# Reading the interface between a minibinder and a DUF3263 protein

The target, a DUF3263 domain-containing protein from Actinomycetes: MSSASRDQLSEQERAILRLEEQRFRYSGAKDRAIRDRTGLTPTAYYQVLNALLDRQASMAYRPLLVQRLRAMRGTRRRAVRPSPSLQPSPSQEN

The starting design, an 80-residue minibinder: GKSEEEIRKEIDKFFDKNYEFIKEELKKAKNPIKTFIKLFNKMAVEFFRENGLDIEKDDFAFMAFMQMGNNMYDLVLEDQ

Predicted complex (target, then binder):
């Protein structure tokens, strides 16, 4: 039996993306919702979410959310490279 | 080091403290999403430094910070 689409989201994977669109004031409420709605620990949840961001099915299902999360994830490398206390080649300023 | 619960509490405090600042910066931005990505970068560096965390090594802390940053972006835009 061949799949018409290799890249389909499971029920849990769609729940994860929907949960990322909900607004929680504090992380404790989000942690409870994660456990209640996905059955995952918060640590496992973000591991699955990170993998989801690279899947085409996730982009098709929630394009603006996935694009935003990808951009935020990419800042990790930028945060290392552009240090706020160091400029890449500061000319003599003082 | 800090437990996961302590890290989440510190993240909540950090974003509560910065909520109005983020809102004002996005209000005046020509491109809110680009502006927020730049703010997120600066905030992440500041948060990790203040808490003695390594932004490259502490994967849980970074992903947790990113999750709440994403939530903050939606809240601030809704408040416009």

The site takes in a target loop around Arg23, Phe24 and Tyr26, a helical surface around Tyr46, and an arginine-rich helix carrying Arg68, Met72 and Arg76. The binder lays its third helix across all three, while its first helix meets the Tyr26 region and its second meets the Met72 region. Every structure and outcome described here is computed rather than measured. Each design is made from, and compared with, the best one so far, called the reference.

## The binder's loop and third helix

Binder Glu56 sits in the loop before helix 3, where its backbone hydrogen-bonds to target Arg76. Does shortening its side chain with E56D matter? The calculation strongly disfavors it and finds no reliable placement for the binder. A backbone contact does not explain this, though aspartate may prefer a different loop shape.

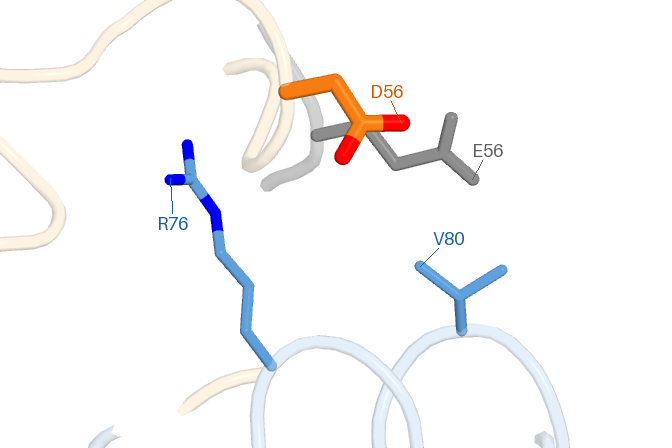
E56D is overlaid on the reference pose near target Arg76 and Val80, with the old side chain gray, the new one orange and target residues blue. Dashes in these pictures mark polar contacts in a single prediction; the text follows the consensus of the predictions, so the two can differ.

What about N71E, in helix 3, where the asparagine rests against target Arg23 and Phe24 and hydrogen-bonds to the Phe24 backbone? This is a large predicted loss, and the docking becomes uncertain. Asparagine can donate a hydrogen bond and glutamate cannot, which may outweigh any attraction to Arg23.

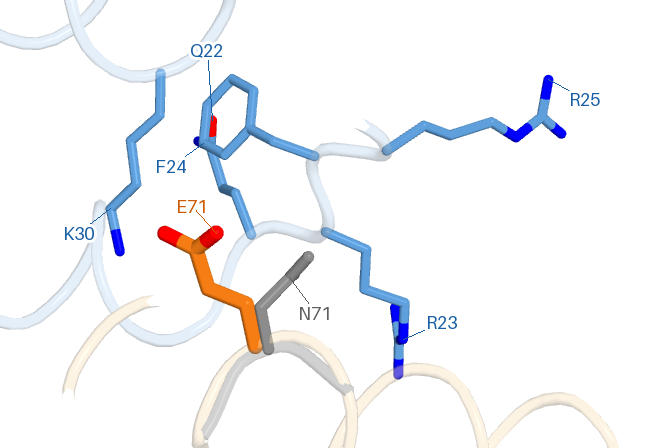
N71E is overlaid on the reference pose beside target Arg23, Phe24 and Arg25.

Binder Asp59, at the start of helix 3, forms a salt bridge with target Arg76. What happens when D59E lengthens it by one carbon? The design ranks far worse, with no dependable model of the complex. Since the charge is unchanged, the bridge probably depends on the shorter reach of aspartate.

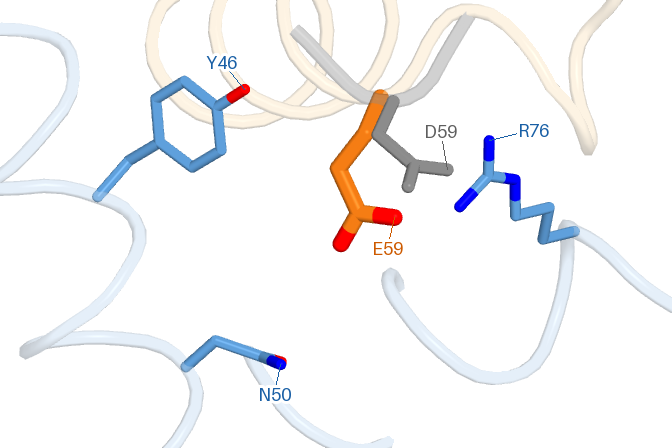
D59E is overlaid on the reference pose with target Tyr46, Asn50 and Arg76.

How does M68R fare, replacing a helix 3 methionine that lies against target Tyr26 and Ser27? It is heavily disfavored, and the starting design remains the reference. No clear binding arrangement emerges; plausibly, a charged group is a poor substitute for nonpolar packing beside a target loop that is already positive.

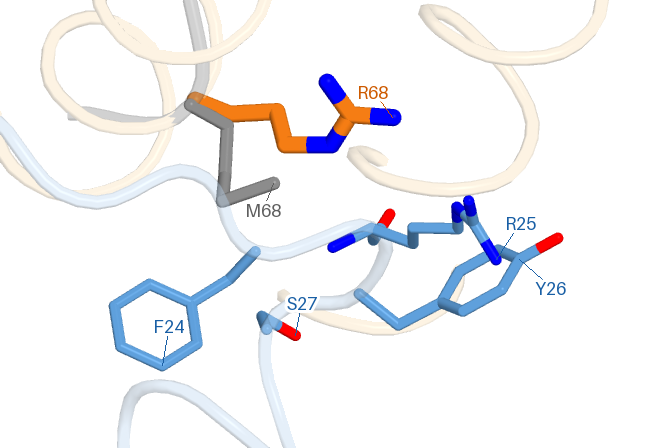
M68R is overlaid on the reference pose next to target Arg25, Tyr26 and Ser27.

## Facing the arginine-rich helix and Tyr46

In helix 2, binder Asn41 touches target Ala79. What does an acid do here, as N41E? It brings a large predicted gain, and this design becomes the reference. Glu41 lies against target Thr75 and Arg78 and forms a salt bridge with the arginine. The likely benefit is a partner for a positive charge that the neutral amide does not engage.

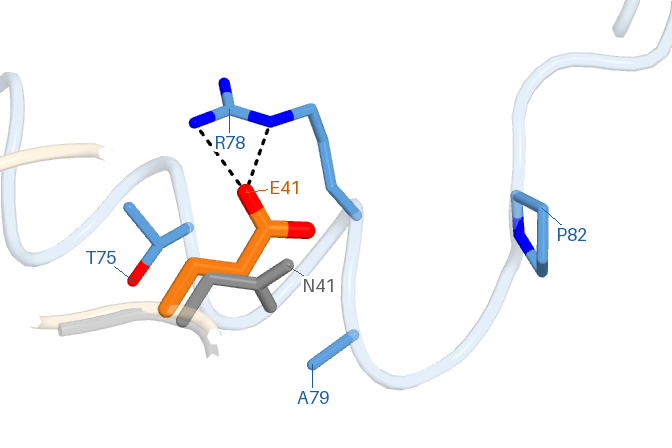
N41E is shown with target Thr75, Arg78 and Ala79.

And an acid in the middle of helix 3, where Q67E replaces a glutamine touching target Tyr46 and Leu49? This one ranks far worse, and the binder cannot be placed with confidence. The side chain hardly changes shape, so the probable cost is a partly buried negative charge close to target Glu20.

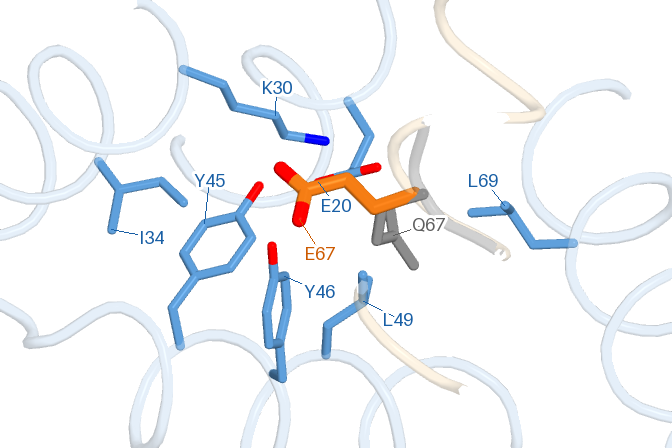
Q67E is overlaid on the reference pose among target Glu20, Lys30, Tyr46 and Leu49.

Binder Phe62, also in helix 3, leans on target Arg73 and Arg76. What follows from the smaller, polar side chain of F62N? The predicted loss is large. Asn62 still reaches Arg76 but no longer Arg73. An aromatic ring offers a broad surface for long arginine side chains to lie on, which a small amide apparently cannot replace.

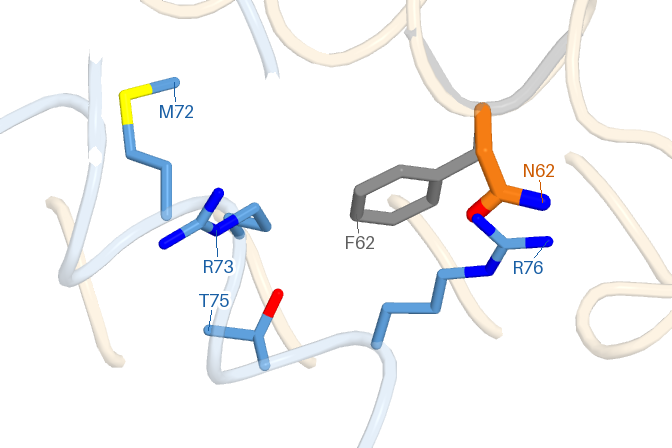
F62N is shown with target Met72, Arg73 and Arg76.

## The flanks of the site

On helix 1, binder Asp12 touches target Tyr26 and hydrogen-bonds to both the backbone and the side chain of Ser27. How does D12E compare? It is strongly disfavored and yields no trustworthy pose. Hydrogen bonds are sensitive to distance and angle, so the extra carbon probably carries the carboxylate out of position.

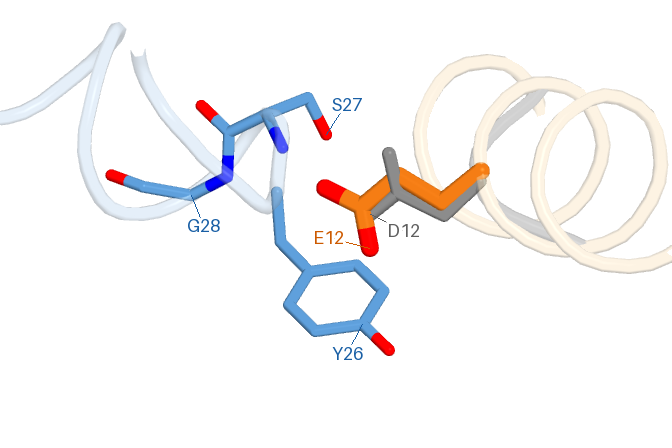
D12E is overlaid on the reference pose by target Tyr26, Ser27 and Gly28.

Binder Ile33, in helix 2, makes no consistent target contact in the current reference. What does I33E do? The design ranks better and becomes the reference, now carrying both Glu33 and Glu41. The new glutamate settles against target Arg68 in a salt bridge, which suggests that a loosely engaged position gains from complementing the nearby charge.

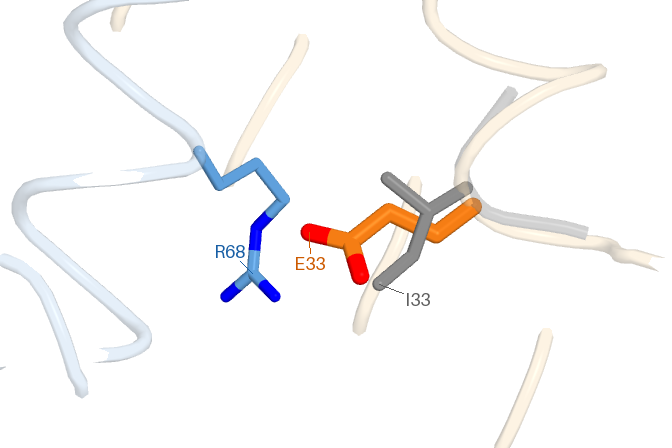
I33E is shown with target Arg68.

Binder Tyr19, in helix 1, only grazes target Arg25. Does removing its hydroxyl with Y19F register? It does, as a predicted loss. Phe19 has no lasting contact with the target. The hydroxyl may help at this polar edge or within the binder itself, but so faint a contact does not settle the reason.

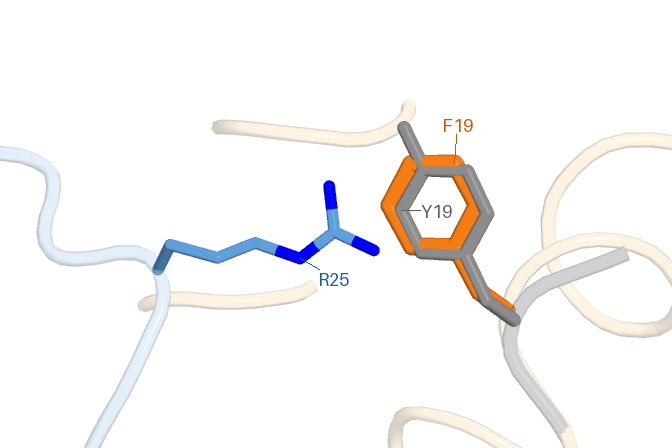
Y19F is shown with target Arg25.

With Glu33 in place, what if E41N returns asparagine to the position where binder Glu41 touches target Thr75 and pairs with Arg78? The calculation disfavors the return. Asn41 touches Thr75 and hydrogen-bonds to the backbone of target Ala79, but the salt bridge is gone, and binder Ile37 slips off target Met72. The new hydrogen bond seems not to repay the lost charge pair.

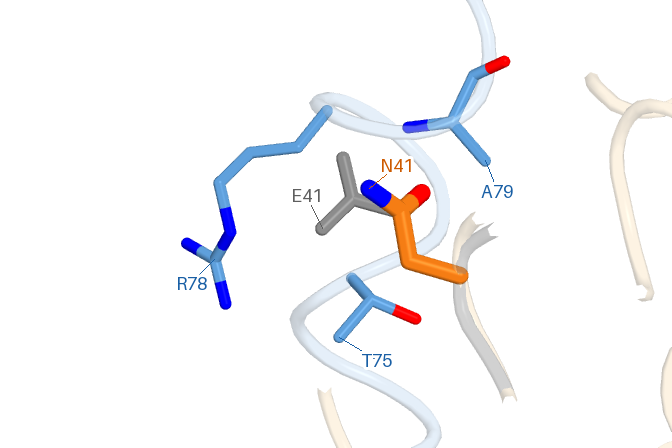
E41N is shown with target Thr75, Arg78 and Ala79, the old binder overlaid on the new pose.

One helical turn away, binder Ile37 sits against target Ala71 and Met72. How does I37R rank? Far worse than the reference. Arg37 keeps only the Ala71 contact, binder Glu33 and Glu41 lose their packing on target Arg68 and Thr75 respectively, and binder Gln67 loses a hydrogen bond to target Tyr46. A long positive side chain facing an arginine-rich helix probably unsettles this whole flank.

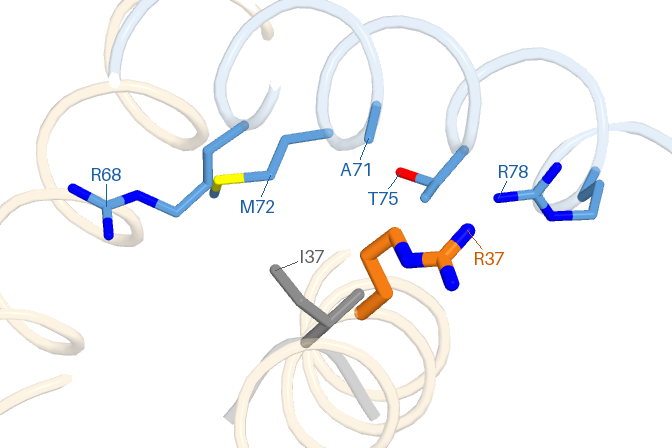
I37R is shown with target Arg68, Ala71, Met72 and Thr75.

Toward the end of helix 3, binder Leu75 rests on target Arg23 and Arg25. What comes of removing its side chain with L75G? The result is a predicted loss. Gly75 scarcely reaches Arg23. Binder Asp79 picks up a salt bridge to that arginine, but binder Asp74 stops packing against it, and binder Asp16 loses its bridge to Arg25. Leucine likely supports both arginines, and glycine may also loosen the helix.

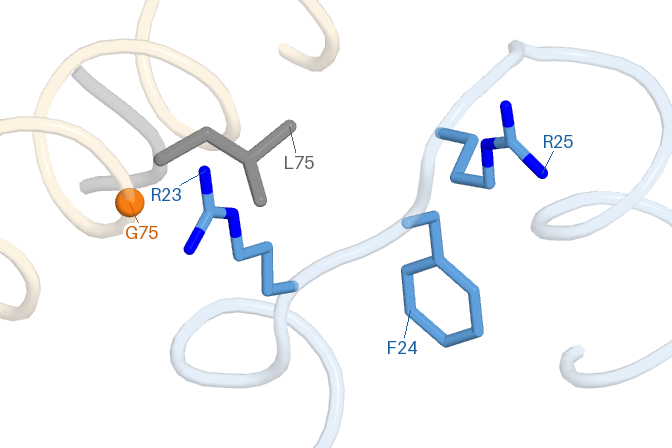
L75G is shown with target Arg23, Phe24 and Arg25.

Binder Glu41 offers both packing, on target Thr75 and Arg78, and a charge for Arg78. What if E41I makes it nonpolar? The design ranks worse. Ile41 touches only Thr75; elsewhere, binder Glu33 loses its bridge to target Arg68, and binder Asn70 its hydrogen bond to the target Glu20 backbone. Asparagine and isoleucine both reach Thr75 yet fall short, which points to charge as the advantage of glutamate.

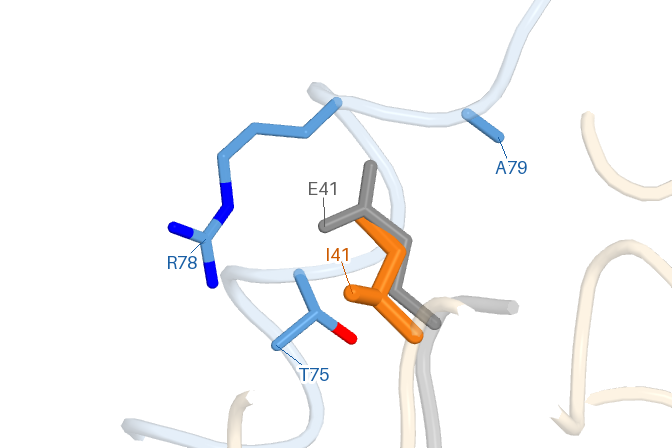
E41I is shown with target Thr75, Arg78 and Ala79.

## The middle of helix 3 and the surface around Tyr46

In the present reference, binder Gln67 touches target Glu20, Lys30 and Tyr46, and hydrogen-bonds to the tyrosine. How is Q67I received? It is strongly disfavored. Of these partners Ile67 keeps only Tyr46, and the binder shifts: its Phe62 moves onto target Tyr46 and Leu49 and its Glu4 onto Thr43, while its Asp16 and Glu33 lose their salt bridges. A branched nonpolar group presumably fits badly beside the charges of Glu20 and Lys30.

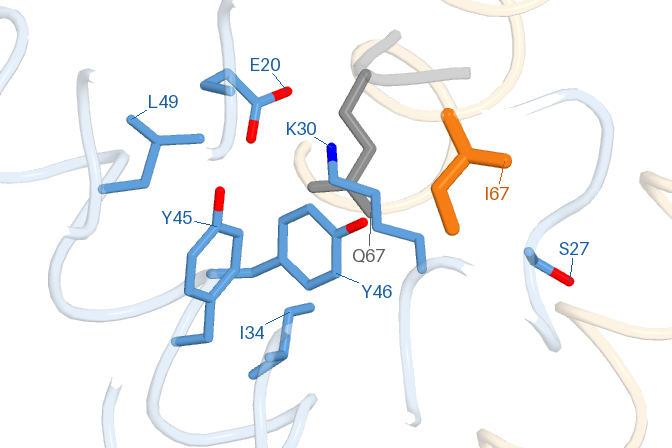
Q67I is shown with target Glu20, Lys30, Tyr46 and Leu49.

Binder Gly69, within helix 3, just brushes target Met72. What does a methyl group do, in G69A? The ranking is essentially unchanged, so the reference keeps glycine. Ala69 is likewise only in faint contact with Met72. Binder Gln67 gains a hydrogen bond to target Lys30 while binder Ile37 loses touch with Met72, small changes that may offset each other.

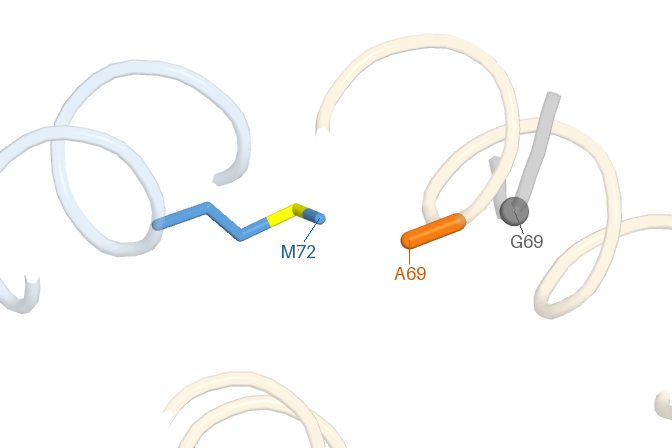
G69A is shown with target Met72.

What about Q67S, which puts a short hydroxyl side chain where binder Gln67 meets target Glu20, Lys30 and Tyr46? The calculation favors it, and it becomes the reference. Ser67 hydrogen-bonds to Glu20 and Lys30 while still touching Tyr46. Binder Phe60 gains contact with target Pro42, although binder Ile37 leaves Met72. A small, neutral hydroxyl can both donate and accept, so it may suit these opposite charges better than glutamine, without the repulsion of glutamate or the nonpolar bulk of isoleucine.

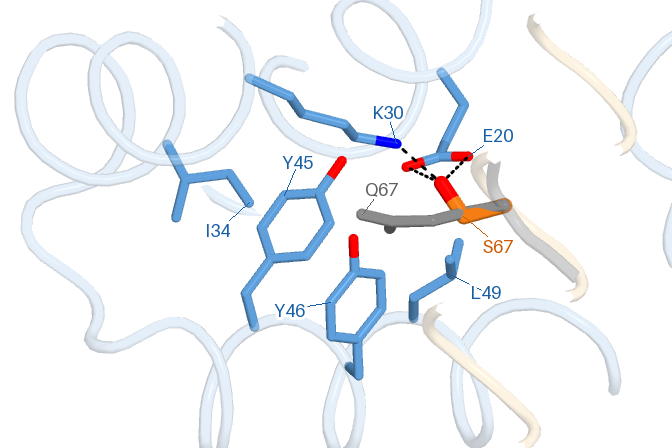
Q67S is shown with target Glu20, Lys30 and Tyr46.

Early in helix 3, binder Phe60 now covers target Pro42, Thr43 and Tyr46. Does adding a hydroxyl with F60Y change matters? The design ranks about level and is not carried forward. Tyr60 touches the same residues, which suggests that the ring does the work.

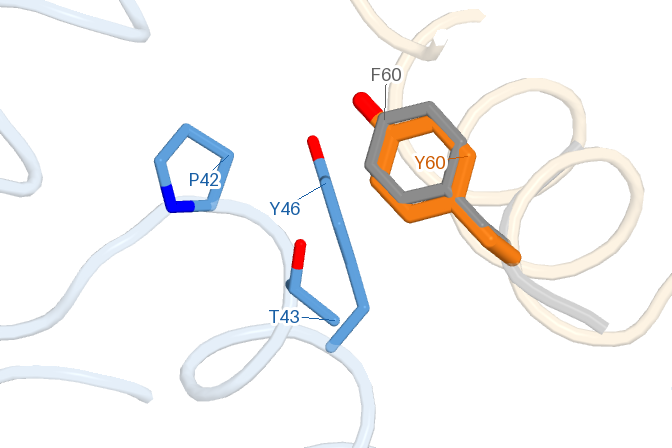
F60Y is shown with target Pro42, Thr43 and Tyr46.

Near the start of helix 1, binder Glu4 hydrogen-bonds to target Thr43. What is the effect of reversing its charge with E4R? There is no clear predicted gain or loss, and Glu4 stays. Arg4 merely skims target Pro42 and Thr43, so this peripheral hydrogen bond probably contributes little.

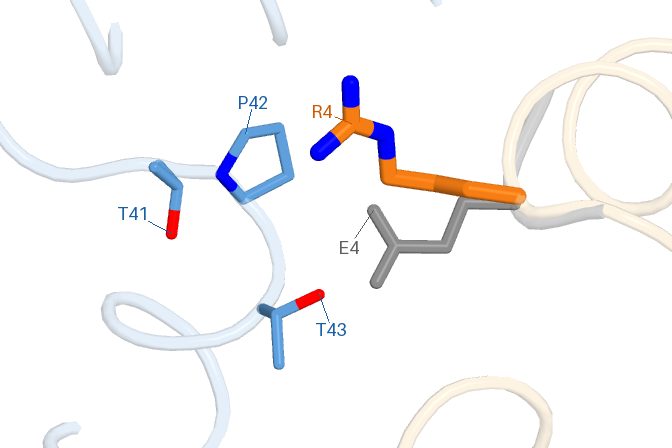
E4R is shown with target Thr41, Pro42 and Thr43.

## The whole interface

The best design overall carries I33E, N41E and Q67S. It ranks far better than the start, and its interface is predicted with confidence.

Its sequence: GKSEEEIRKEIDKFFDKNYEFIKEELKKAKNPEKTFIKLFEKMAVEFFRENGLDIEKDDFAFMAFMSMGNNMYDLVLEDQ

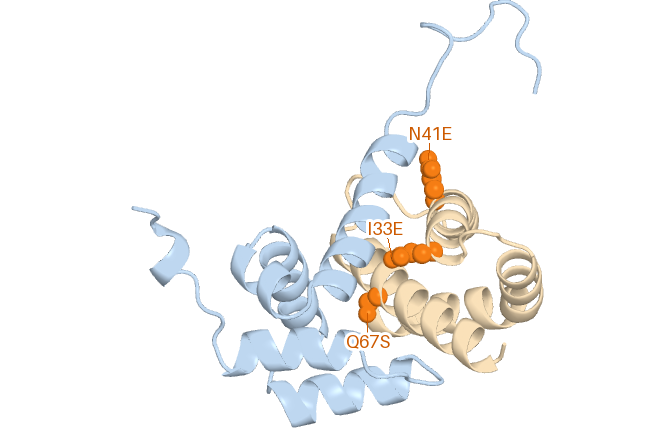
The whole final complex is shown with the target pale blue, the binder pale orange and the side chains that differ from the start as orange spheres.

What, then, does this target want from a binder? The predictions favor acids placed to meet its arginines: binder Glu33 at target Arg68, Glu41 at Arg78 and Asp59 at Arg76. Length appears to count alongside charge, since aspartate is strongly preferred at binder positions 12 and 59, and glutamate at 56.

In the middle of helix 3 they favor neutral hydrogen bonders, with binder Ser67 between target Glu20 and Lys30, and binder Asn71 at the Phe24 backbone. Around these they favor nonpolar packing from binder Ile37, Phe62, Met68 and Leu75, and they prefer tyrosine to phenylalanine at position 19. Either ring serves at 60, while positions 4 and 69 tolerate the mutations tried.

The changes to avoid, by these predictions, are arginine at binder position 37 or 68, glutamate at 67 or 71, isoleucine at 67, loss of the charge at 41, and trimming the side chains at 62 and 75 on which the target's arginines rest.